# Fitting a helical minibinder to FliS

The binder covers a largely helical surface of the bacterial flagellar secretion chaperone FliS, where hydrophobic patches lie among charged side chains and a stretch of accessible backbone.

Target sequence: MSIKNQKYKKNLNDQLLGTEDPKIIIYELLNGLNNKLGDTLLCIEKGKNDDAKKNALKAQNIAFALRKALDHKDGGDVAKNLDYLYAHIHVATDKFIKNDSDKLLNSALLVSSEIFSGWKGLVNKIA

Starting binder, 83 residues: MSEEELKKDAKKRKELLKEFKEKIESGDDKELRKILFSFGGGLVEFLVEQAVEEEENEEKAKEIASKLKEELKEFKKEVKKKQ

The predicted pose of the binder on its target:
């Protein structure tokens, strides 16, 4: 993951250094995750397997960042449950990248979109 | 992974997503802010790690990390103040 992630990590850090609001940062990670999982499936439909794997790797790296952003100390069961859900996204993308299995990618996209939808609702209620 | 294990995982994912949505719909302000913090409370540590890995200049990386730590501290203060 180290070399393949360098450009993505730099772009993510550049975006985050320009923001004051951590809610915007989490929004961008969740939105990007959902988009990259959708792009993966779209590339598969078009027979563009190399592009699909590039997008799956980007999605996997975003899921990794979201897992590292979790607060297990103060987050309790919610952080644990989110970690389990993000782990499914990692497994789904990893099986595609390494084994060419897209069997779990649709459920990964569903998980991503449900978390993103819940996040948006959460922020709306607090704002 | 067997078919039975895949079905068990899928059922657990559905249950966790349902619980997540119910907590957001029914939670009071304190519960909602705790959920919000769960998503990103570790963000500063992660960004410091990434900035240090990407920046060869340690002095610049420490400055970036210090700024991000202050931003997260203000965010935590806002969450606690409204509880």
């Amino acid at each position: 993951m180290s070399i393949k992630n360098q450009k993505y990590k730099k772009n993510l850090n550049d975006q985050l250094l320009g923001t004051e609001d951590p809610k915007i940062i989490i929004y961008e990670l969740l939105n990007g995750l959902n988009n990259k999982l959708g792009d993966t499936l779209l590339c598969i439909e078009k027979g563009k397997n190399d592009d699909a794997k590039k997008n799956a790797l980007k999605a996997q790296n975003i899921a990794f960042a979201l897992r590292k952003a979790l607060d297990h100390k103060d987050g309790g069961d919610v952080a644990k449950n989110l970690d389990y859900l993000y782990a499914h996204i990692h497994v789904a993308t990893d099986k595609f990248i390494k084994n060419d299995s897209d069997k779990l990618l649709n459920s990964a996209l569903l998980v991503s979109s449900e978390i993103f939808s819940g996040w948006k609702g959460l922020v709306n209620k607090i704002a | 992974m067997s078919e039975e294990e895949l079905k068990k995982d899928a059922k657990k994912r559905k249950e966790l997503l349902k619980e997540f949505k119910e907590k957001i719909e029914s939670g009071d302000d304190k519960e909602l802010r705790k959920i919000l913090f769960s998503f990103g409370g570790g963000l500063v540590e992660f960004l410091v790690e990434q900035a240090v890995e990407e920046e060869e200049n340690e002095e610049k990386a420490k400055e970036i990390a210090s700024k991000l730590k202050e931003e997260l501290k203000e965010f935590k203060k806002e969450v606690k103040k409204k509880q």

The binder's first helix lies against target Tyr84, Leu85, His88 and Ile115. Its second covers target Trp119, Leu122 and Ile126 and hydrogen-bonds to the backbone of target Ala69 and Asp71, while its third makes little contact.

Every structure and outcome here is predicted, with no input from binding measurements. Each design is made from the parent, the best binder so far, and replaces it only by improving on it.

## Arginine in place of Lys21

The predicted verdict on this variant is that the mutation is inconsequential. Arginine, like lysine, forms a salt bridge from the binder's first helix to target Glu114, so either positive side chain appears to serve. The parent keeps lysine.

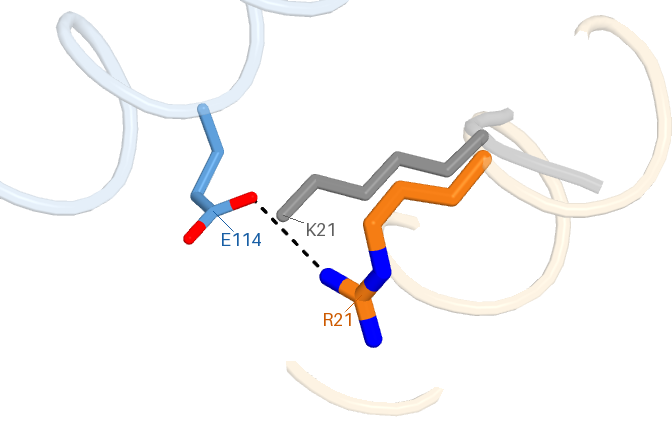
Arginine (orange) in place of binder Lys21 (gray) beside target Glu114 (blue), in the colours used for new, old and target residues in every close-up. In every panel, a dashed line is a polar contact in that particular model; a bond that most other predictions lack is treated as absent in the text.

## Aspartate in place of Glu3, serine of Phe20, tyrosine of Phe39 and arginine of Phe75

These mutations are expected to weaken the complex greatly, and the binder cannot be placed reliably. In the parent, Phe20 rests on target Ile115 and Gly118, and Phe39 sits among hydrophobic target residues including Leu82 and Trp119. Removing one ring and adding a hydroxyl to the other plausibly spoils this packing, though neither mutation is tested alone.

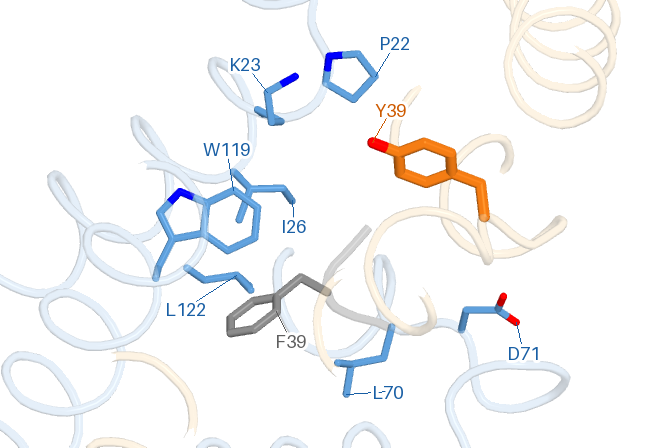
Tyrosine in place of binder Phe39, superimposed on the parent's pose, near target Ile26, Leu70 and Trp119.

## Threonine in place of Gly40

With this mutation, the binder is predicted to outperform the parent. Glycine, in the second helix, only grazes target Ile26 and Ala69, whereas threonine packs against target Pro22 and Ile26. Its small, branched side chain probably fills space that glycine leaves empty. This design becomes the parent.

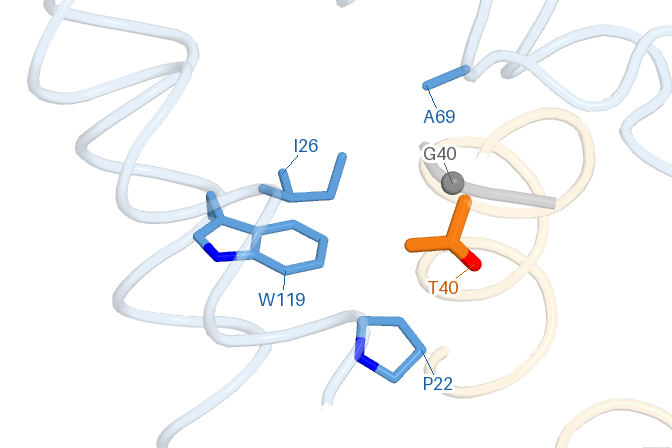
Threonine in place of binder Gly40, with target Pro22, Ile26, Ala69 and Trp119.

## Glutamine in place of Leu32

It seems from the prediction that this variant binds less strongly than the parent. Leucine, in the second helix, contacts target Leu122, Lys125 and Ile126, but glutamine retains only Leu122. In this parent, the polar amide apparently covers the patch less well, so leucine stays.

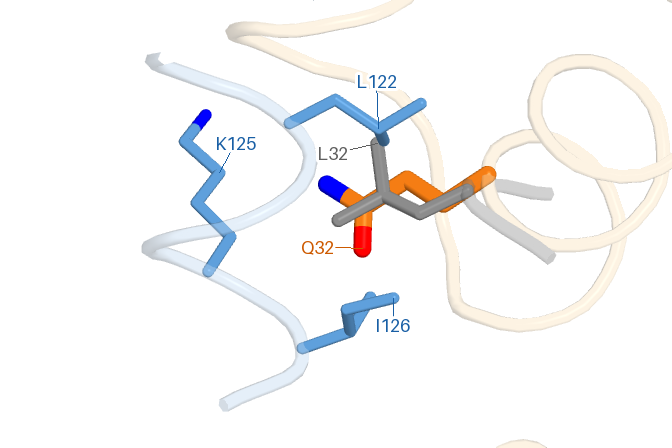
Glutamine in place of binder Leu32, with target Leu122, Lys125 and Ile126.

## Asparagine in place of Arg13, lysine of Leu17, histidine of Ser38 and tryptophan of Gly42

If these mutations are introduced, the predicted verdict is severe impairment. No dependable pose emerges, leaving only the parent's contacts as a guide. Binder Arg13 hydrogen-bonds to target His88, and binder Leu17 packs against target Leu85 and Val111, an unwelcoming place for a charge. Binder Ser38 and Gly42 lie against the target's backbone, where rings may be hard to accommodate.

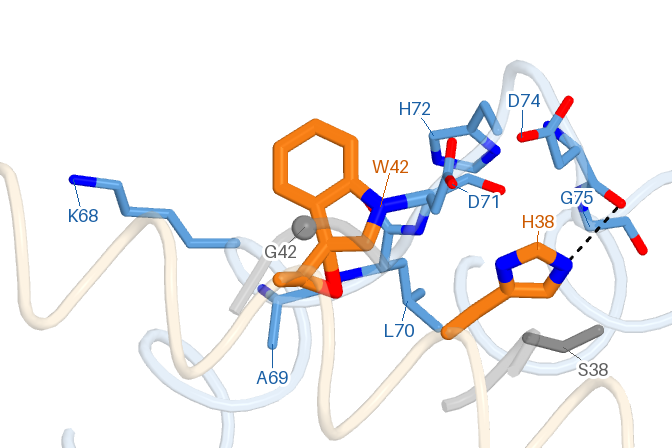
Tryptophan in place of binder Gly42 and histidine in place of Ser38, with target Ala69, Asp71 and Gly75.

## Valine in place of Asp9, tyrosine of Leu17, methionine of Gly42 and phenylalanine of Leu43

The computed verdict on this combination is strongly detrimental, and the binder's position is uncertain. Valine cannot reproduce the side-chain hydrogen bonding of binder Asp9, whose partner is target Tyr84. The other mutations add bulk and may cause crowding, for example where binder Leu43 fits against target Pro22, Ile25 and Ala69.

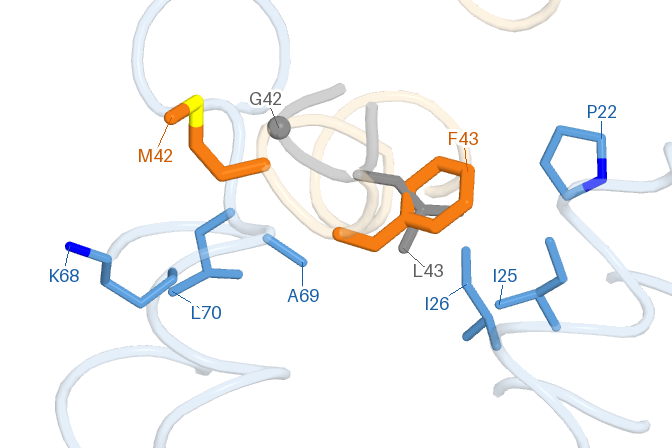
Phenylalanine in place of binder Leu43 and methionine in place of Gly42, with target Pro22, Ile25 and Ala69.

## Tyrosine in place of Leu36, phenylalanine of Gly42, isoleucine of Ala51 and asparagine of Lys67

This set is expected to weaken the complex. Binder Tyr36 keeps leucine's contacts with target Lys23, Trp119 and Ile126, binder Phe42 keeps the backbone bond to target Ala69, and binder Ile51 reaches target Leu12. However, the pose shifts, the salt bridge from binder Lys67 to target Glu20 disappears, and binder Ser38 loses its hydrogen bond to target Gly75. These losses may outweigh the added packing.

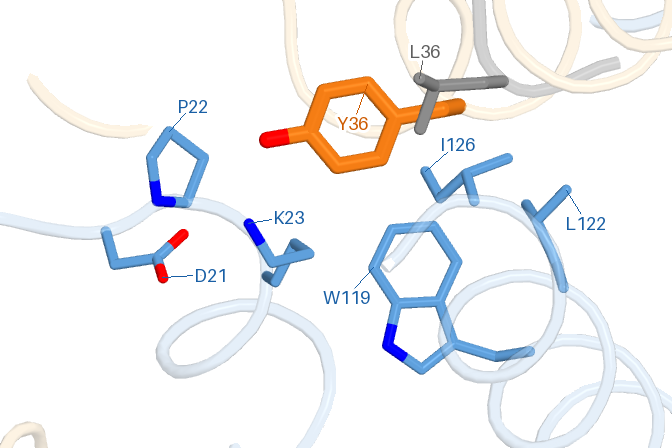
Tyrosine in place of binder Leu36, with target Lys23, Trp119 and Ile126.

## Asparagine in place of Ser26, tyrosine of Ser38, histidine of Gly42 and glutamine of Glu49

With these mutations, the binder is predicted to fall far below the parent. Binder positions 38 and 42 retain their backbone bonds to target Asp71 and Ala69, but tyrosine loses the bond that serine's short hydroxyl arm makes to target Gly75. Binder positions 26 and 49 hardly engage the target in either design. The contacts do not fully explain so large a decline.

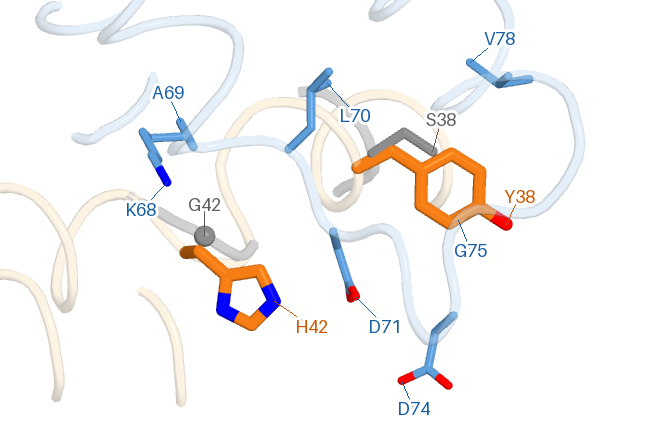
Tyrosine in place of binder Ser38 and histidine in place of Gly42, with target Ala69, Asp71 and Gly75.

## Asparagine in place of both Asp9 and Arg13, isoleucine of Glu25 and arginine of Ile35

The modelled variant seems to bind far less strongly than the parent and has no trustworthy pose. The asparagines may disturb the first helix's hydrogen bonds to target Tyr84 and His88. Arginine also brings a probably unfavourable charge to where binder Ile35 meets target Val78 and Leu122.

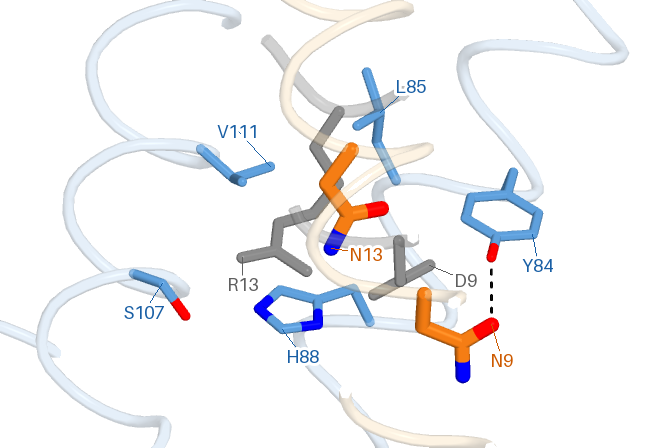
Asparagine in place of binder Arg13 and Asp9, with target Tyr84, Leu85 and His88.

## Tryptophan in place of both Lys12 and Phe37, asparagine of Lys23 and methionine of Glu71

If these mutations are made, predicted binding is essentially unchanged. Binder Trp12 still rests on target Tyr84, and binder Trp37 adds a hydrogen bond to target Asp71. In the binder's third helix, Met71 removes a negative charge beside target Glu20 and reaches target Pro22 and Ile25. The contacts leave unexplained why these attractive features bring no gain, and none is carried forward.

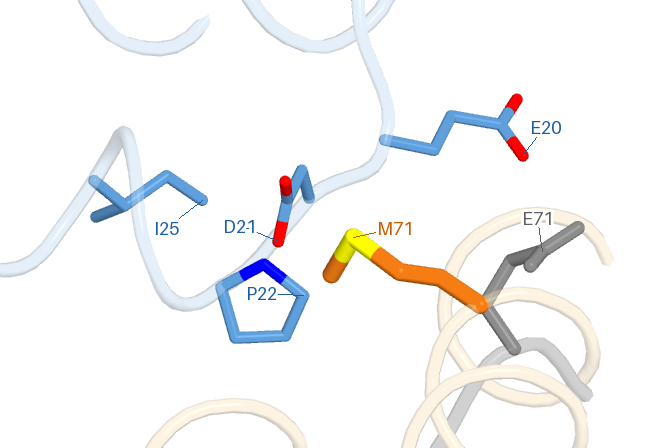
Methionine in place of binder Glu71, with target Glu20, Pro22 and Ile25.

## Lysine in place of Arg13, tyrosine of Phe37, tryptophan of Leu43 and glycine of Glu49

The prediction judges this variant highly detrimental, with no reliable bound arrangement. Lysine preserves arginine's charge but may miss its hydrogen bond to target His88. Tryptophan may overfill leucine's site beside target Pro22 and Ile25, and glycine may loosen the binder's second helix. These possibilities cannot be separated.

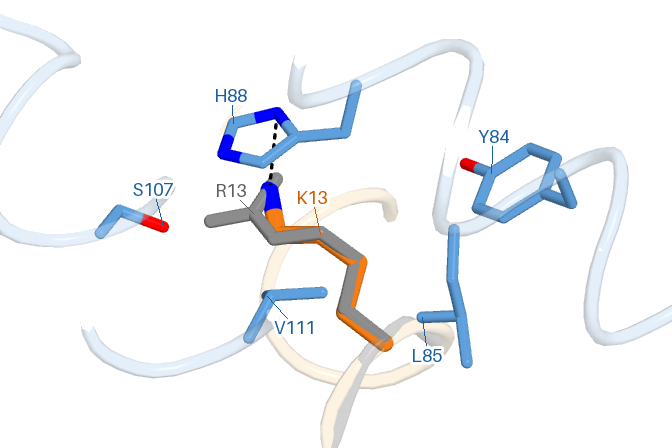
Lysine in place of binder Arg13, with target Tyr84, Leu85 and His88.

## Isoleucine in place of Leu6, tyrosine of Leu36, methionine of Phe39 and lysine of Glu78

Together, these mutations are expected to strengthen the complex. Binder positions 6 and 78 make no lasting target contact, and Tyr36 retains leucine's partners. Binder Met39 keeps target Leu82 and Trp119 but gives up Ile115. Nearby, binder Phe20 gains target Leu82, and binder Thr40 trades target Ile26 for Trp119. Flexible methionine may let this hydrophobic cluster settle better, but the credit belongs to the whole set. This design becomes the parent.

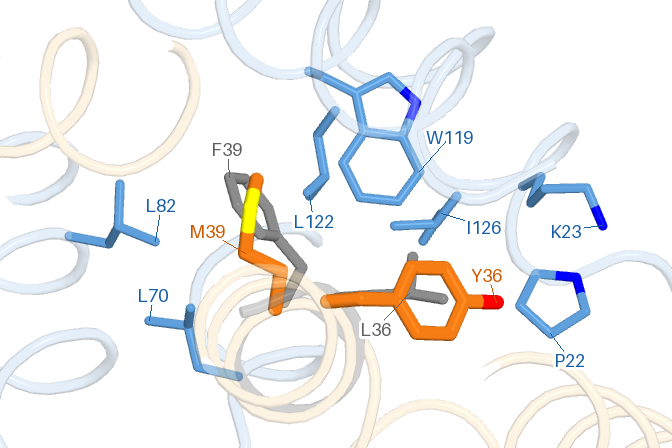
Methionine in place of binder Phe39 and tyrosine in place of Leu36, with target Lys23, Leu82, Trp119 and Ile126.

## Glutamine in place of Leu32, in the new parent

With glutamine here, the binder roughly matches the parent in predicted binding. Contact with target Ile126 is again lost, as are hydrogen bonds from binder Ile24 and Glu25 to target Lys125. This time, however, glutamine packs against target Lys125 as well as Leu122, which may explain the milder result. A mutation's cost can depend on its surroundings. The parent keeps leucine.

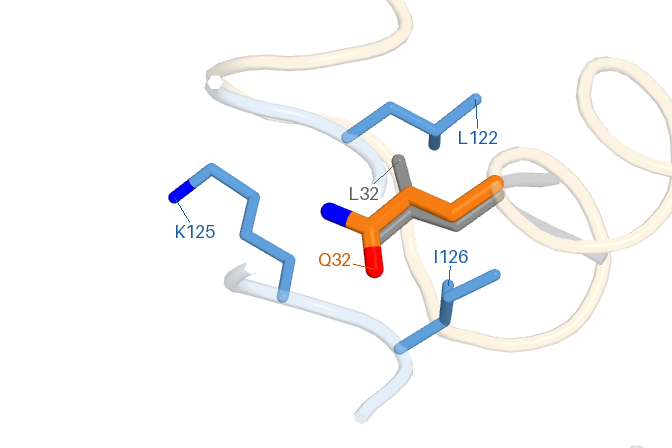
Glutamine in place of binder Leu32, beside target Leu122, Lys125 and Ile126.

## Phenylalanine in place of Arg13, methionine of Phe20, valine of Met39 and histidine of Glu54

This variant appears, by computation, to bind far less strongly than the parent. Binder Phe13 packs more widely than arginine but loses the hydrogen bond to target His88. Binder Met20 holds target Leu82 while losing Ile115 and Gly118. Binder Val39 exchanges target Leu82 for Ile26, and binder His54 exchanges target Asn13 for Lys9. The losses along the first helix are plausible causes.

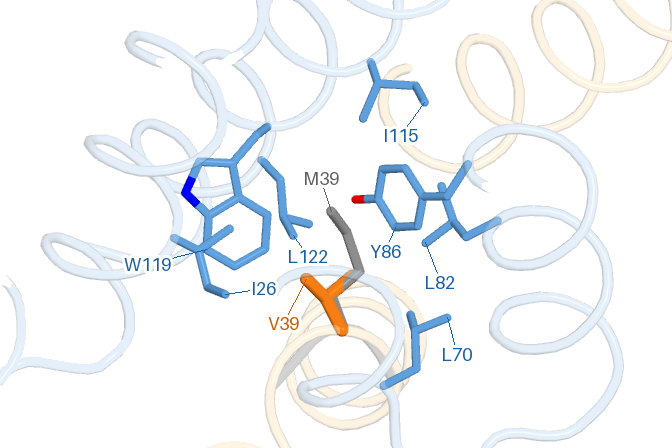
Valine in place of binder Met39, with target Ile26, Leu82, Ile115 and Trp119.

## Valine in place of Met39

If this mutation is introduced alone, the predicted verdict is little change. Valine keeps target Trp119 and again exchanges Leu82 for Ile26, one hydrophobic partner for another. The preceding decline therefore probably arises from the other mutations, or from their combination with valine. Methionine stays.

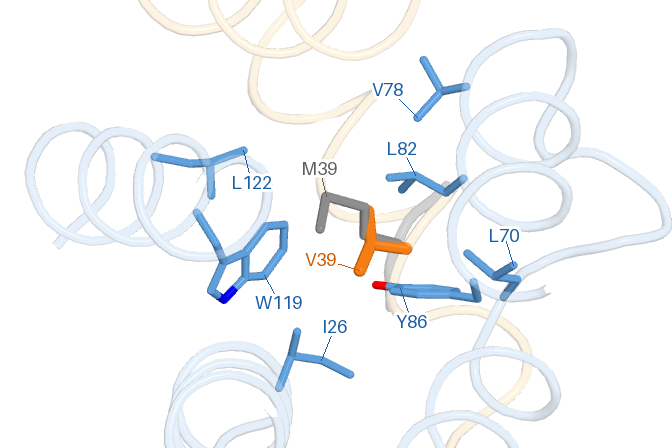
Valine in place of binder Met39, with target Ile26, Val78, Leu82 and Trp119.

## Arginine in place of Lys21, in the new parent

The computed verdict is again inconsequential. Lysine forms a salt bridge with target Glu114 and touches target Gly118, whereas arginine now merely brushes Glu114. That the bridge can vanish without evident cost suggests it contributes little. The parent is retained.

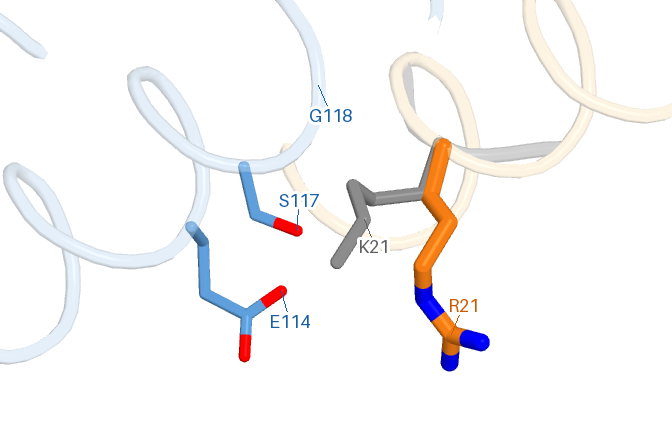
Arginine in place of binder Lys21, with target Glu114, Ser117 and Gly118.

## What FliS asks of a binder

The best design overall has isoleucine in place of Leu6, tyrosine of Leu36, methionine of Phe39, threonine of Gly40 and lysine of Glu78. It is predicted to bind better than the starting binder, through a confidently modelled interface.

Its sequence: MSEEEIKKDAKKRKELLKEFKEKIESGDDKELRKIYFSMTGGLVEFLVEQAVEEEENEEKAKEIASKLKEELKEFKKKVKKKQ

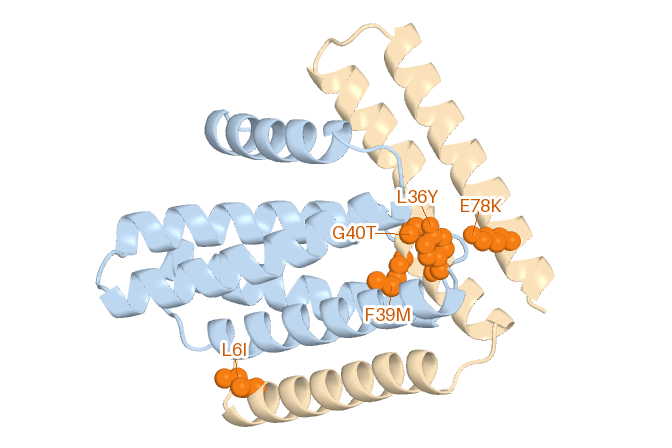
The whole final complex, with the target pale blue, the binder pale orange and side chains that differ from the start as orange spheres.

The predictions favor a well-filled hydrophobic centre around target Trp119. Threonine at binder position 40, against target Pro22, is the only mutation that helps on its own. Position 39 accepts nonpolar side chains of different shapes, and position 36 accommodates leucine or tyrosine. Leucine is the safer choice at position 32.

They also favor retaining the binder's hydrophobic Leu17, Phe20, Ile35 and Leu43, the hydrogen bonds from Asp9 and Arg13 to target Tyr84 and His88, and the binder's small Ser38 and Gly42 against the target backbone. Every design altering these residues fares worse, although always with several mutations at once, so their individual importance is an inference.

On the same evidence, it is prudent to avoid charges in the hydrophobic patches, bulky side chains at binder positions 38 and 42, and aromatic rings at 43. Extra contacts at binder positions 37 and 71, or a different positive residue at 21, bring no predicted benefit.